Q: The target is a DUF1579 domain-containing protein from Pseudomonadota.
Target sequence: MLDDSMIDADTPRFDPVPTLPGTPTPGRPGDFGFLDGQWRIRHLKRRGETWDRFDGEARCWSILGGVGHIEELMIPARDFNGLGLRMLDVAQRQWSDHWVNAKSGVVTTPGQTGSFENGAGLFASTYEEQGKTMHAMGIWDRIAPGQCRWRQVYSTDAGKTWAHDWVMHWRRAG
Starting binder, the first baseline: MDESERLLEALDLMRENPFAAFGGRSFEDVIDSLKRLYRRYRSQDDPESQEKARQTRRVIDQLLILNAIRQQ

In silico complex, binder last:
Amino acid sequence: MLDDSMIDADTPRFDPVPTLPGTPTPGRPGDFGFLDGQWRIRHLKRRGETWDRFDGEARCWSILGGVGHIEELMIPARDFNGLGLRMLDVAQRQWSDHWVNAKSGVVTTPGQTGSFENGAGLFASTYEEQGKTMHAMGIWDRIAPGQCRWRQVYSTDAGKTWAHDWVMHWRRAG
Amino acid sequence: MDESERLLEALDLMRENPFAAFGGRSFEDVIDSLKRLYRRYRSQDDPESQEKARQTRRVIDQLLILNAIRQQ
Repeated sequence: MLDDSMIDADTPRFDPVPTLPGTPTPGRPGDFGFLDGQWRIRHLKRRGETWDRFDGEARCWSILGGVGHIEELMIPARDFNGLGLRMLDVAQRQWSDHWVNAKSGVVTTPGQTGSFENGAGLFASTYEEQGKTMHAMGIWDRIAPGQCRWRQVYSTDAGKTWAHDWVMHWRRAG
Repeated sequence: MDESERLLEALDLMRENPFAAFGGRSFEDVIDSLKRLYRRYRSQDDPESQEKARQTRRVIDQLLILNAIRQQ
């Protein structure tokens, strides 16, 4: 199945980024359960004016009865391992999504917060750098039993426009 | 591994906020550190150093485009 018509193009093009909801849907244990298992991933990563393309793998599993979730990302060609850690704040019903690079071991905090709604997961954070507010989002979409997509995007206009930085096309292994 | 090399490794393929790895350093200081590292790797003839030079340049280019986005 072609997920984006531009996967194999020299300059990829992607679907528009969804609008962040004003009131997020409360999170539930097991929201990340679609990721459980083994995956092959095709990566597209922005590098200045060009796009870098490479393959990787992931394995994912639920923990704490679905209140937590673990993704281990492996990119052997780049000597890269990373960990995605998702925790549901049960009282607030809000997911936080954290990242760990094996070469540092440092857990990103406070993480990106978000939820799943209408078949997509939007996980957002903000940063202030040099007096400018930058918005970042990790997006899970095109979610199906054998495939899904993750995108990393940035905005400097409070989400009116977004620039894609990293796209992962996941296909279930085996 | 020196400080610049650790910075390179932390910044490549960074998920979420790449500026989190700056440790309080300014964008210009980080870019300057990476440019010096790039020149060091490029000056060494072995294939591993040349691959590291390419990696360093890719990270610099990534950060420059992210900075251009935030300056808009």
Every structure and outcome discussed here is a model's prediction, not a laboratory measurement.

Q: Would you be able to tell me whether swapping R to G at position 15, I to W at position 65 and I to L at position 69 damages the interface between this binder and the target?

A: No, binding likely benefits, and by a large predicted margin, so all three swaps carry forward. In the binder's loop, R15 pairs with the target's E71 but also sits near its R86, a like charge; G15 leaves only light contact with Q152 and Y154. On helix 4, I65 packs on the target's G48, while W65 reaches R46, G48, Y154 and A163. L69 touches its surroundings lightly and loses I69's backbone H-bond to T156. The broad aromatic surface of W65 may help, but the swaps aren't separated.

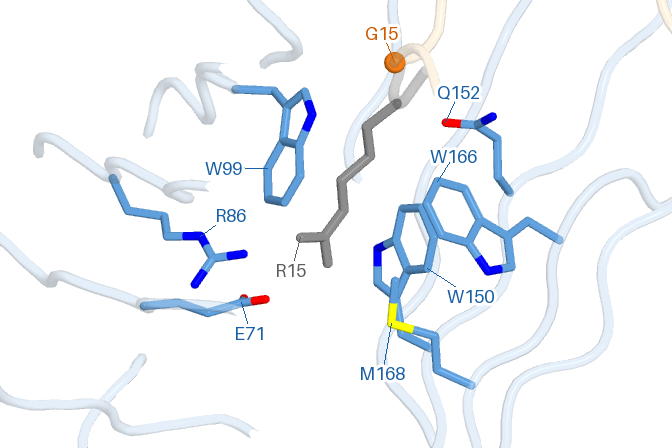
R to G at position 15, old side chain gray and new residue orange, near the target's E71, R86, W99 and W150 in blue. Each close-up shows one of several predicted models, with close polar atoms joined by dashes; the discussion ignores those that don't recur across predictions.

Q: State how the E to K substitution at position 9, made with N to T at position 17, alters the interaction between the binder and the target.

A: The interaction is greatly diminished, by prediction, and the baseline stays. On helix 1, E9 forms a salt bridge with the target's K103, and its backbone H-bonds to N101. In the loop, N17 packs on the target's Y127. The variant has no reliable predicted placement. K9 would bring positive charge towards K103, a likely problem, though T17 could contribute too.

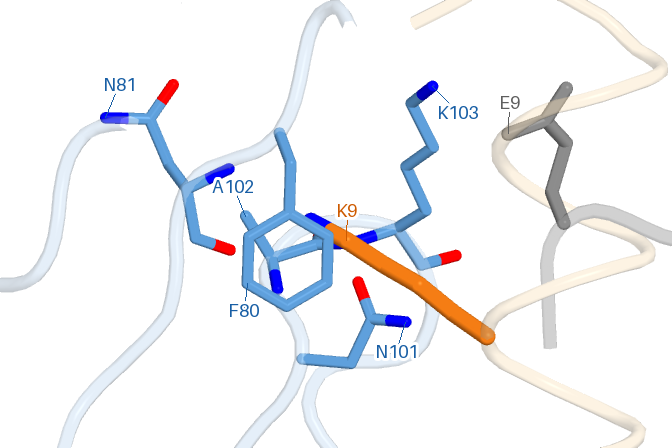
E to K at position 9, laid onto the earlier design's pose, near the target's K103 and N101.

Q: Would E to D at position 3, D to E at position 12 and L to F at position 13 tighten or loosen the grip on the target?

A: Loosen it, with a much weaker predicted result; the baseline is unchanged. E3 has no steady target contact. D12, on helix 1, forms a salt bridge with the target's R47, and L13, in the loop, packs on K45, F80 and W166. The model finds no dependable pose for the variant. E12 keeps the negative charge but is longer, and F13 is bulkier, so a poorer fit is plausible at either.

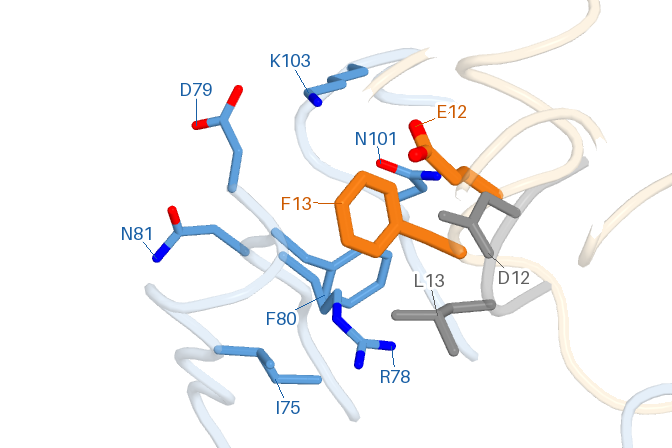
L to F at position 13 and D to E at position 12, laid onto the earlier design's pose, near the target's F80 and K103.

Q: Does the pair E to L at position 16 and R to Y at position 58 damage the interface?

A: Yes, binding likely suffers badly, and neither swap is kept. In the loop, E16 packs on the target's Q112 and A136, with backbone H-bonds to Y127 and Y154. On helix 4, R58 forms a salt bridge with D52, despite having the target's R47 and R78 close by. The variant's placement is uncertain. Y58 has no positive charge to offer D52, which may matter, but L16 can't be ruled out.

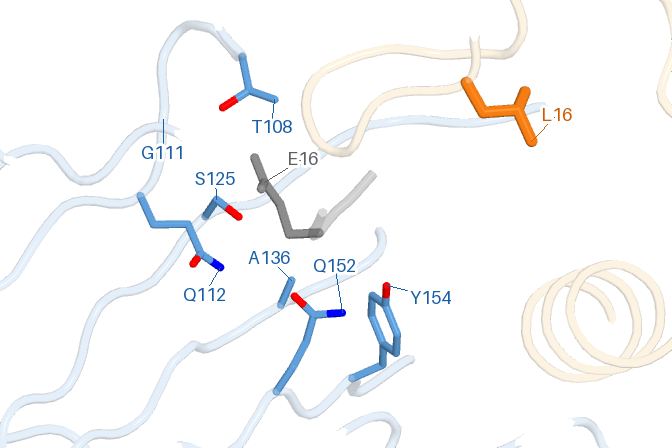
E to L at position 16, laid onto the earlier design's pose, near the target's Q112, A136 and Y154.

Q: State how D to Y at position 61, Q to E at position 62 and R to Y at position 70 alter the interaction.

A: It is predicted to be much weaker, so the baseline holds. All three residues sit on helix 4. D61 makes only slight contact with the target's R47 and G48, Q62 H-bonds to D165, and R70 forms a salt bridge with E129 as well as an H-bond to Q130. With the variant, no trustworthy pose emerges. Two charge changes look unfavorable: E62 would face the acidic D165, and Y70 can't pair with E129.

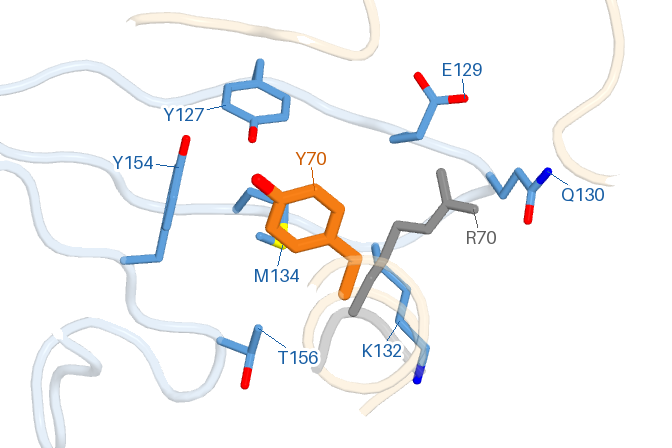
R to Y at position 70, laid onto the earlier design's pose, near the target's E129, Q130 and M134.

Q: Would E to S at position 16, R to N at position 58 and W to F at position 65 tighten or loosen the grip?

A: Loosen it considerably, according to the predictions; none is adopted. This time the contacts can be compared. S16 still packs on the target's Q112 and bonds through its backbone to Y127, but loses A136 and Y154. N58 packs on R47 without the salt bridge to D52. F65 keeps R46 and G48 but loses Y154 and A163. Smaller side chains and a missing charge probably leave less holding the two together.

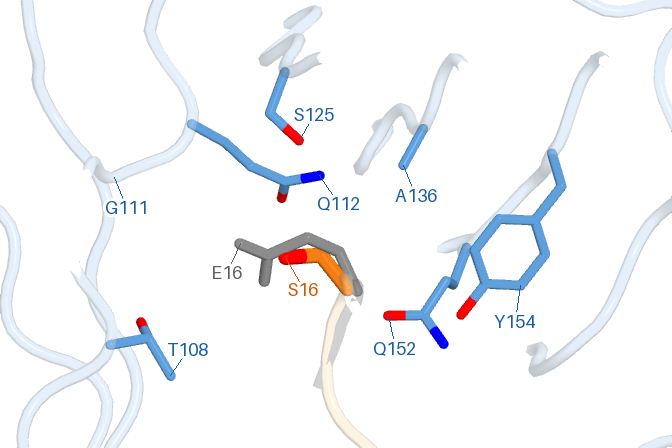
E to S at position 16, near the target's Q112, A136 and Y154.

Q: Does changing V to Y at position 59 and Q to Y at position 62 damage the interface?

A: Yes, a large loss of binding is expected, and the baseline remains. Both positions are on helix 4, where V59 only brushes the target's R47 and Q62 H-bonds to D165. The variant gives no settled pose. Two bulky aromatic rings may crowd this face, but the contacts can't say which one does the harm.

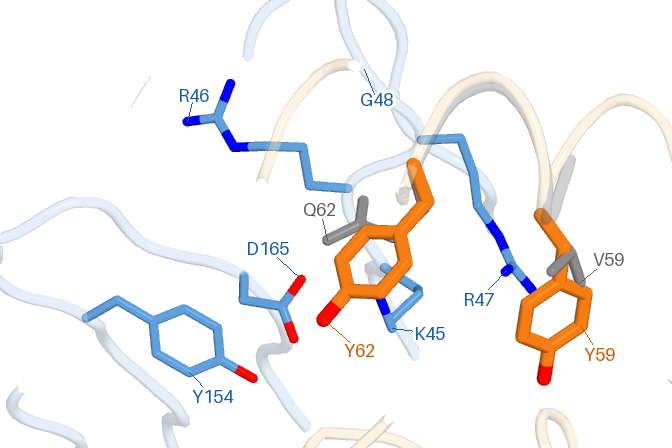
Q to Y at position 62 and V to Y at position 59, laid onto the earlier design's pose, near the target's R47, G48 and D165.

Q: State how N to E at position 17 and R to E at position 58 alter the interaction.

A: They diminish it sharply in the predictions, and neither is carried forward. N17 packs on the target's Y127 from the loop, while R58 on helix 4 pairs with D52. The variant can't be placed with confidence. E58 would set negative charge against D52 where there was attraction, a likely cost even with R47 and R78 nearby. The part played by E17 is unknown.

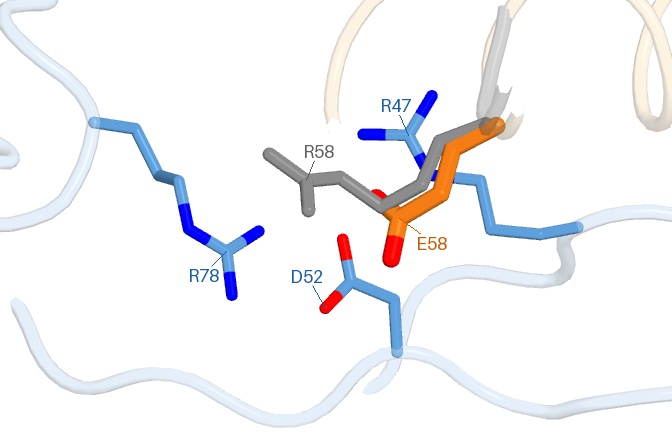
R to E at position 58, laid onto the earlier design's pose, near the target's R47, D52 and R78.

Q: Would A to R at position 10, M to I at position 14 and E to N at position 16 tighten or loosen the grip?

A: Neither, likely: the predicted result is about level, and the baseline is retained. Position 10, on helix 1, has no steady target contact with either residue. In the loop, I14 touches the target's Q152 and W166 as lightly as M14 does. N16 gives up A136 and the backbone H-bond to Y127, but gains an H-bond to S125 and a backbone one to Q152. These exchanges may roughly cancel.

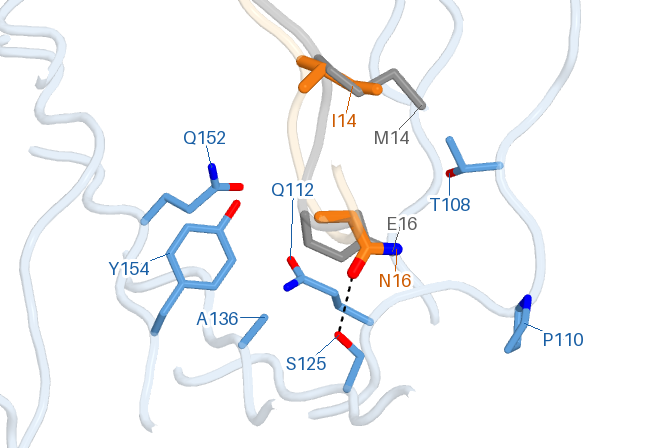
E to N at position 16 and M to I at position 14, near the target's Q112, S125 and Q152.

Q: Does E to L at position 16, together with L to Q at position 69, damage the interface?

A: Yes, binding likely suffers heavily, and the baseline stands. E16 holds the target's Q112 and A136 from the loop, and L69, on helix 4, lightly touches Y154, T156 and A163. The variant's pose isn't reliable. Q69 puts a polar side chain where a greasy one sat, which may be unwelcome, but L16 is an equal suspect.

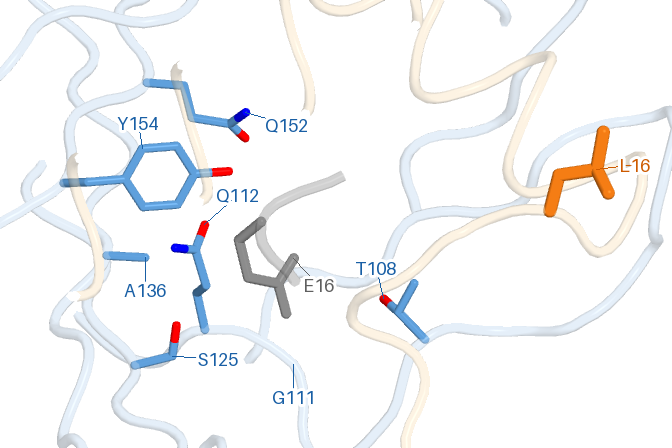
E to L at position 16, laid onto the earlier design's pose, near the target's Q112, S125 and A136.

Q: State how E to L at position 9, L to F at position 69 and R to P at position 70 alter the interaction.

A: A much poorer interaction is predicted, so nothing changes in the baseline. E9 forms a salt bridge with the target's K103, and R70 another with E129; L69 lies between helix 4 and the target's Y154, T156 and A163. No convincing pose is found for the variant. L9 and P70 both lack the charge needed for those pairings, a probable part of the loss.

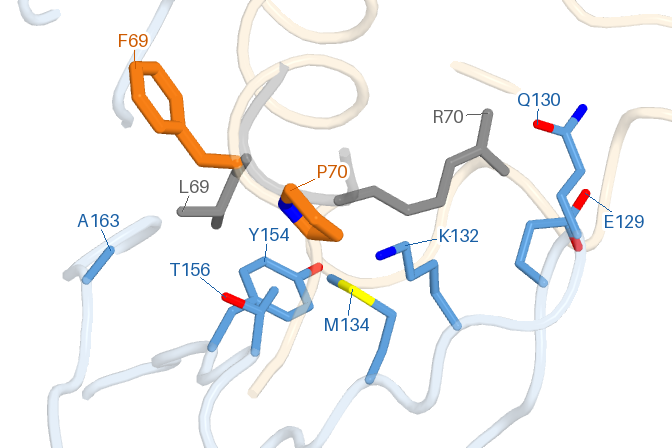
L to F at position 69 and R to P at position 70, laid onto the earlier design's pose, near the target's E129, Y154 and T156.

Q: Would M to A at position 14 and E to P at position 16 tighten or loosen the grip?

A: Tighten it, by a large predicted margin; both swaps join the baseline. A14 gains a backbone H-bond to the target's Q152, where M14 made only light contact. P16 still packs on Q112 and bonds through its backbone to Y127, though it loses A136 and Y154. Nearby, D12 gains a backbone H-bond to R47, P18 packs on Y154 and F19 on Y127. Proline's rigidity may steady the loop, but the two swaps aren't tested apart.

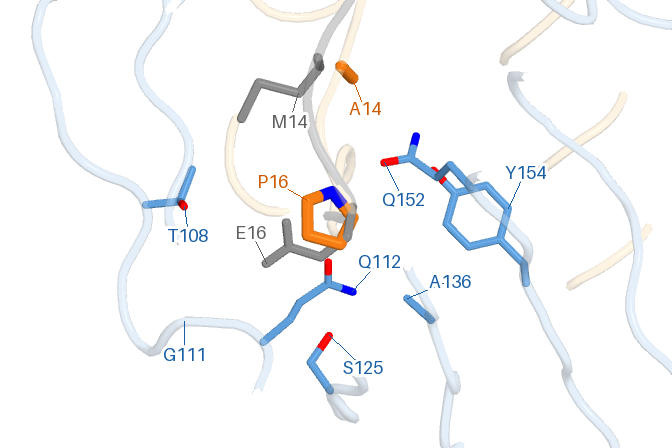
E to P at position 16 and M to A at position 14, near the target's Q112, Y154 and Q152.

Q: Does A to E at position 14, with L to I at position 69, damage the interface?

A: Yes, a marked loss is predicted, and the baseline is kept. E14 retains the backbone H-bond to the target's Q152 and adds packing on F80 and W166, while L13 next door loses F54. I69 keeps its backbone H-bond to T156 but no longer packs there. Placing a charged side chain against aromatic F80 and W166 may be costly.

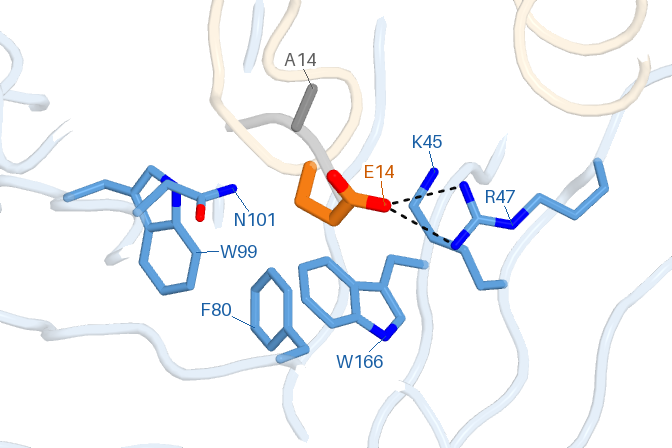
A to E at position 14, near the target's F80, W99 and W166.

Q: State how L to I at position 13, V to Q at position 59 and L to P at position 66 alter the interaction.

A: It is severely weakened, as modelled, and all three are dropped. L13 packs on the target's K45, F54, F80 and W166 from the loop. On helix 4, V59 barely meets R47, while L66 packs on Y154. The variant has no secure placement. Proline disrupts helices, so P66 is a likely culprit, though not an isolated one.

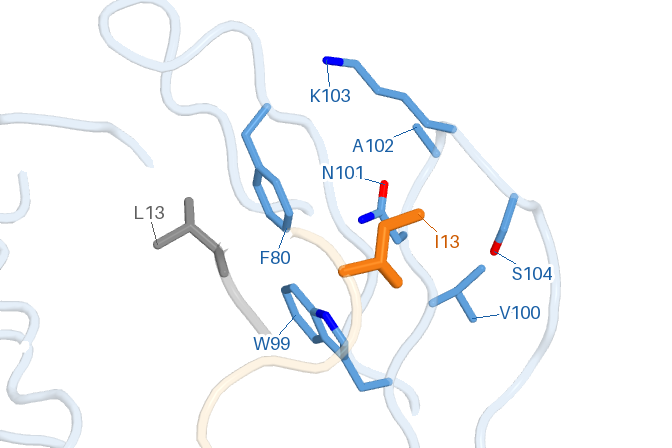
L to I at position 13, laid onto the earlier design's pose, near the target's F80, W99 and N101.

Q: Would L to M at position 13, G to Q at position 15 and P to T at position 18 tighten or loosen the grip?

A: Loosen it greatly, by prediction, leaving the baseline in place. M13 trades the target's K45 for R78 but keeps F54, F80 and W166. Q15 packs on W99 and W166, yet G15's backbone H-bond to Y154 goes. T18, at helix 2, touches Y154 only weakly. Backbone H-bonds from D12 to R47 and A14 to Q152 also vanish. The larger Q15 may push the loop out of place.

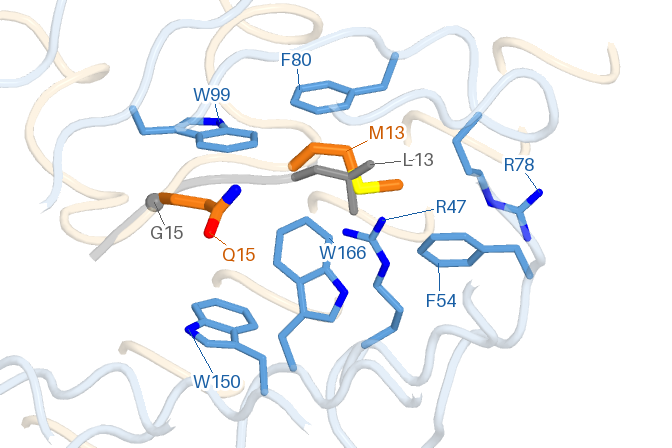
L to M at position 13 and G to Q at position 15, near the target's F80, W99 and W166.

Q: Does the set L to F at position 13, P to M at position 16 and W to F at position 65 damage the interface?

A: Yes, binding is expected to drop steeply, and the baseline is untouched. F13 gains the target's I75 and R78 but loses K45; M16 adds A136, M137 and Q152. Against that, F65 loses A163, and the backbone H-bonds of D12 to R47 and A14 to Q152 disappear. Extra packing doesn't rescue the variant, and the contacts alone don't fully explain why.

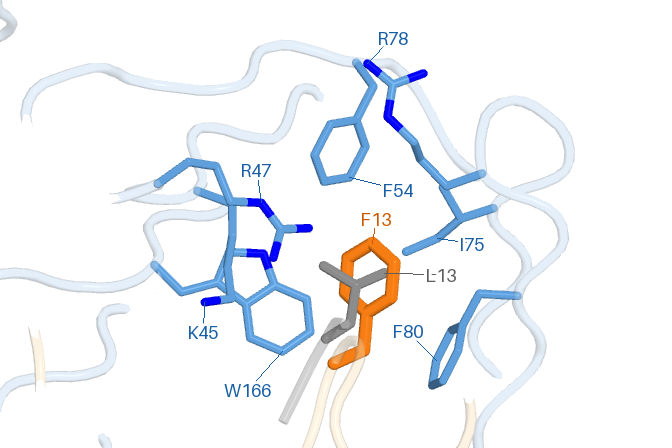
L to F at position 13, near the target's F54, I75, F80 and W166.

Q: State how F to L at position 19, Q to L at position 62 and R to Q at position 70 alter the interaction.

A: The interaction is plainly diminished in the predictions, so the baseline remains. L19, on helix 2, keeps the target's Y127 but swaps E129 for M134. L62 loses the side-chain H-bonds that Q62 makes to D165 and the backbone of G48. Q70 still packs on K132 and M134, without the salt bridge to E129. D12 also loses its links to R47. Fewer polar and charged pairings probably account for some of the decline.

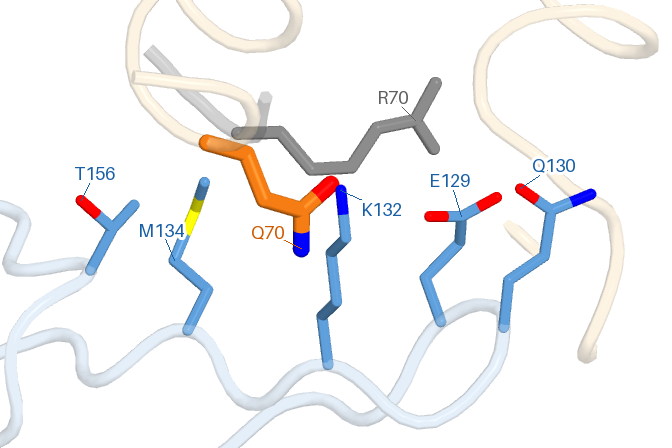
R to Q at position 70, near the target's E129, Q130, K132 and M134.

Q: Would L to I at positions 13 and 66, plus F to I at position 19, tighten or loosen the grip?

A: Loosen it, with a large predicted loss, and the baseline is kept. I13 still packs on the target's F80 and W166 but loses K45 and F54. I19 and I66 keep the contacts of the residues they replace. The backbone H-bonds from A14 to Q152 and G15 to Y154 are lost. I13's different shape may fill the pocket less well, though the contacts don't settle it.

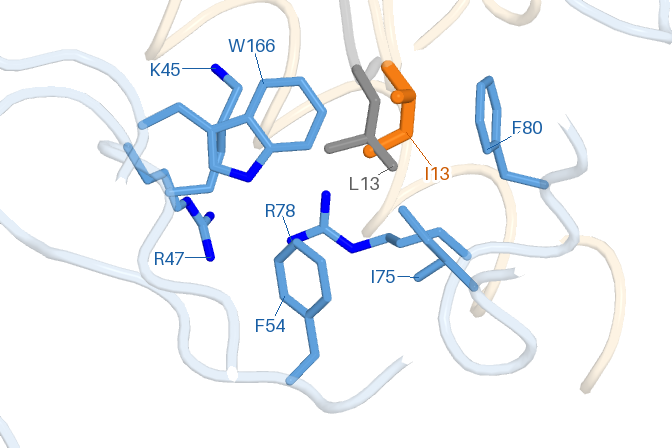
L to I at position 13, near the target's K45, F54, F80 and W166.

Q: Which design is the overall best, then?

A: The baseline with A14, G15, P16, W65 and L69, predicted to bind far better than the starting binder.
Final binder: MDESERLLEALDLAGPNPFAAFGGRSFEDVIDSLKRLYRRYRSQDDPESQEKARQTRRVIDQLLWLNALRQQ

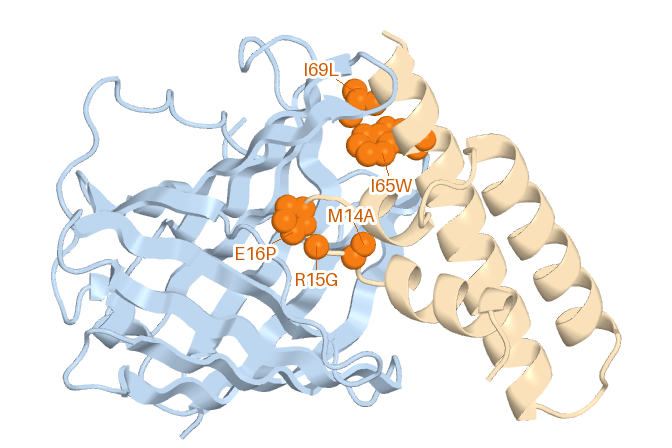
The whole final complex, target pale blue and binder pale orange, with the side chains that differ from the start as orange spheres.

Q: What does this target want from a binder?

A: The predictions favor charges that match the target's: acidic residues at 9 and 12, facing K103 and R47, and R at 58 and 70, facing D52 and E129. Every replacement tried at these positions fares worse, though always alongside other swaps.

In the loop, they favor L at 13, against K45, F54, F80 and W166; F, I and M all come out behind. Small residues suit 14 and 15, and P suits 16, where backbone H-bonds to Q152, Y154 and Y127 matter more than added bulk. On helix 4, they favor broad W at 65, Q at 62 for D165 and G48, and L at 66 and 69 beside Y154 and T156.

What to avoid is reversed or missing charge at the paired sites, proline within helix 4, and large or charged side chains at 14 and 15. Extra packing is no guarantee of a better prediction. Since most swaps were tested in groups, each single-position lesson remains tentative.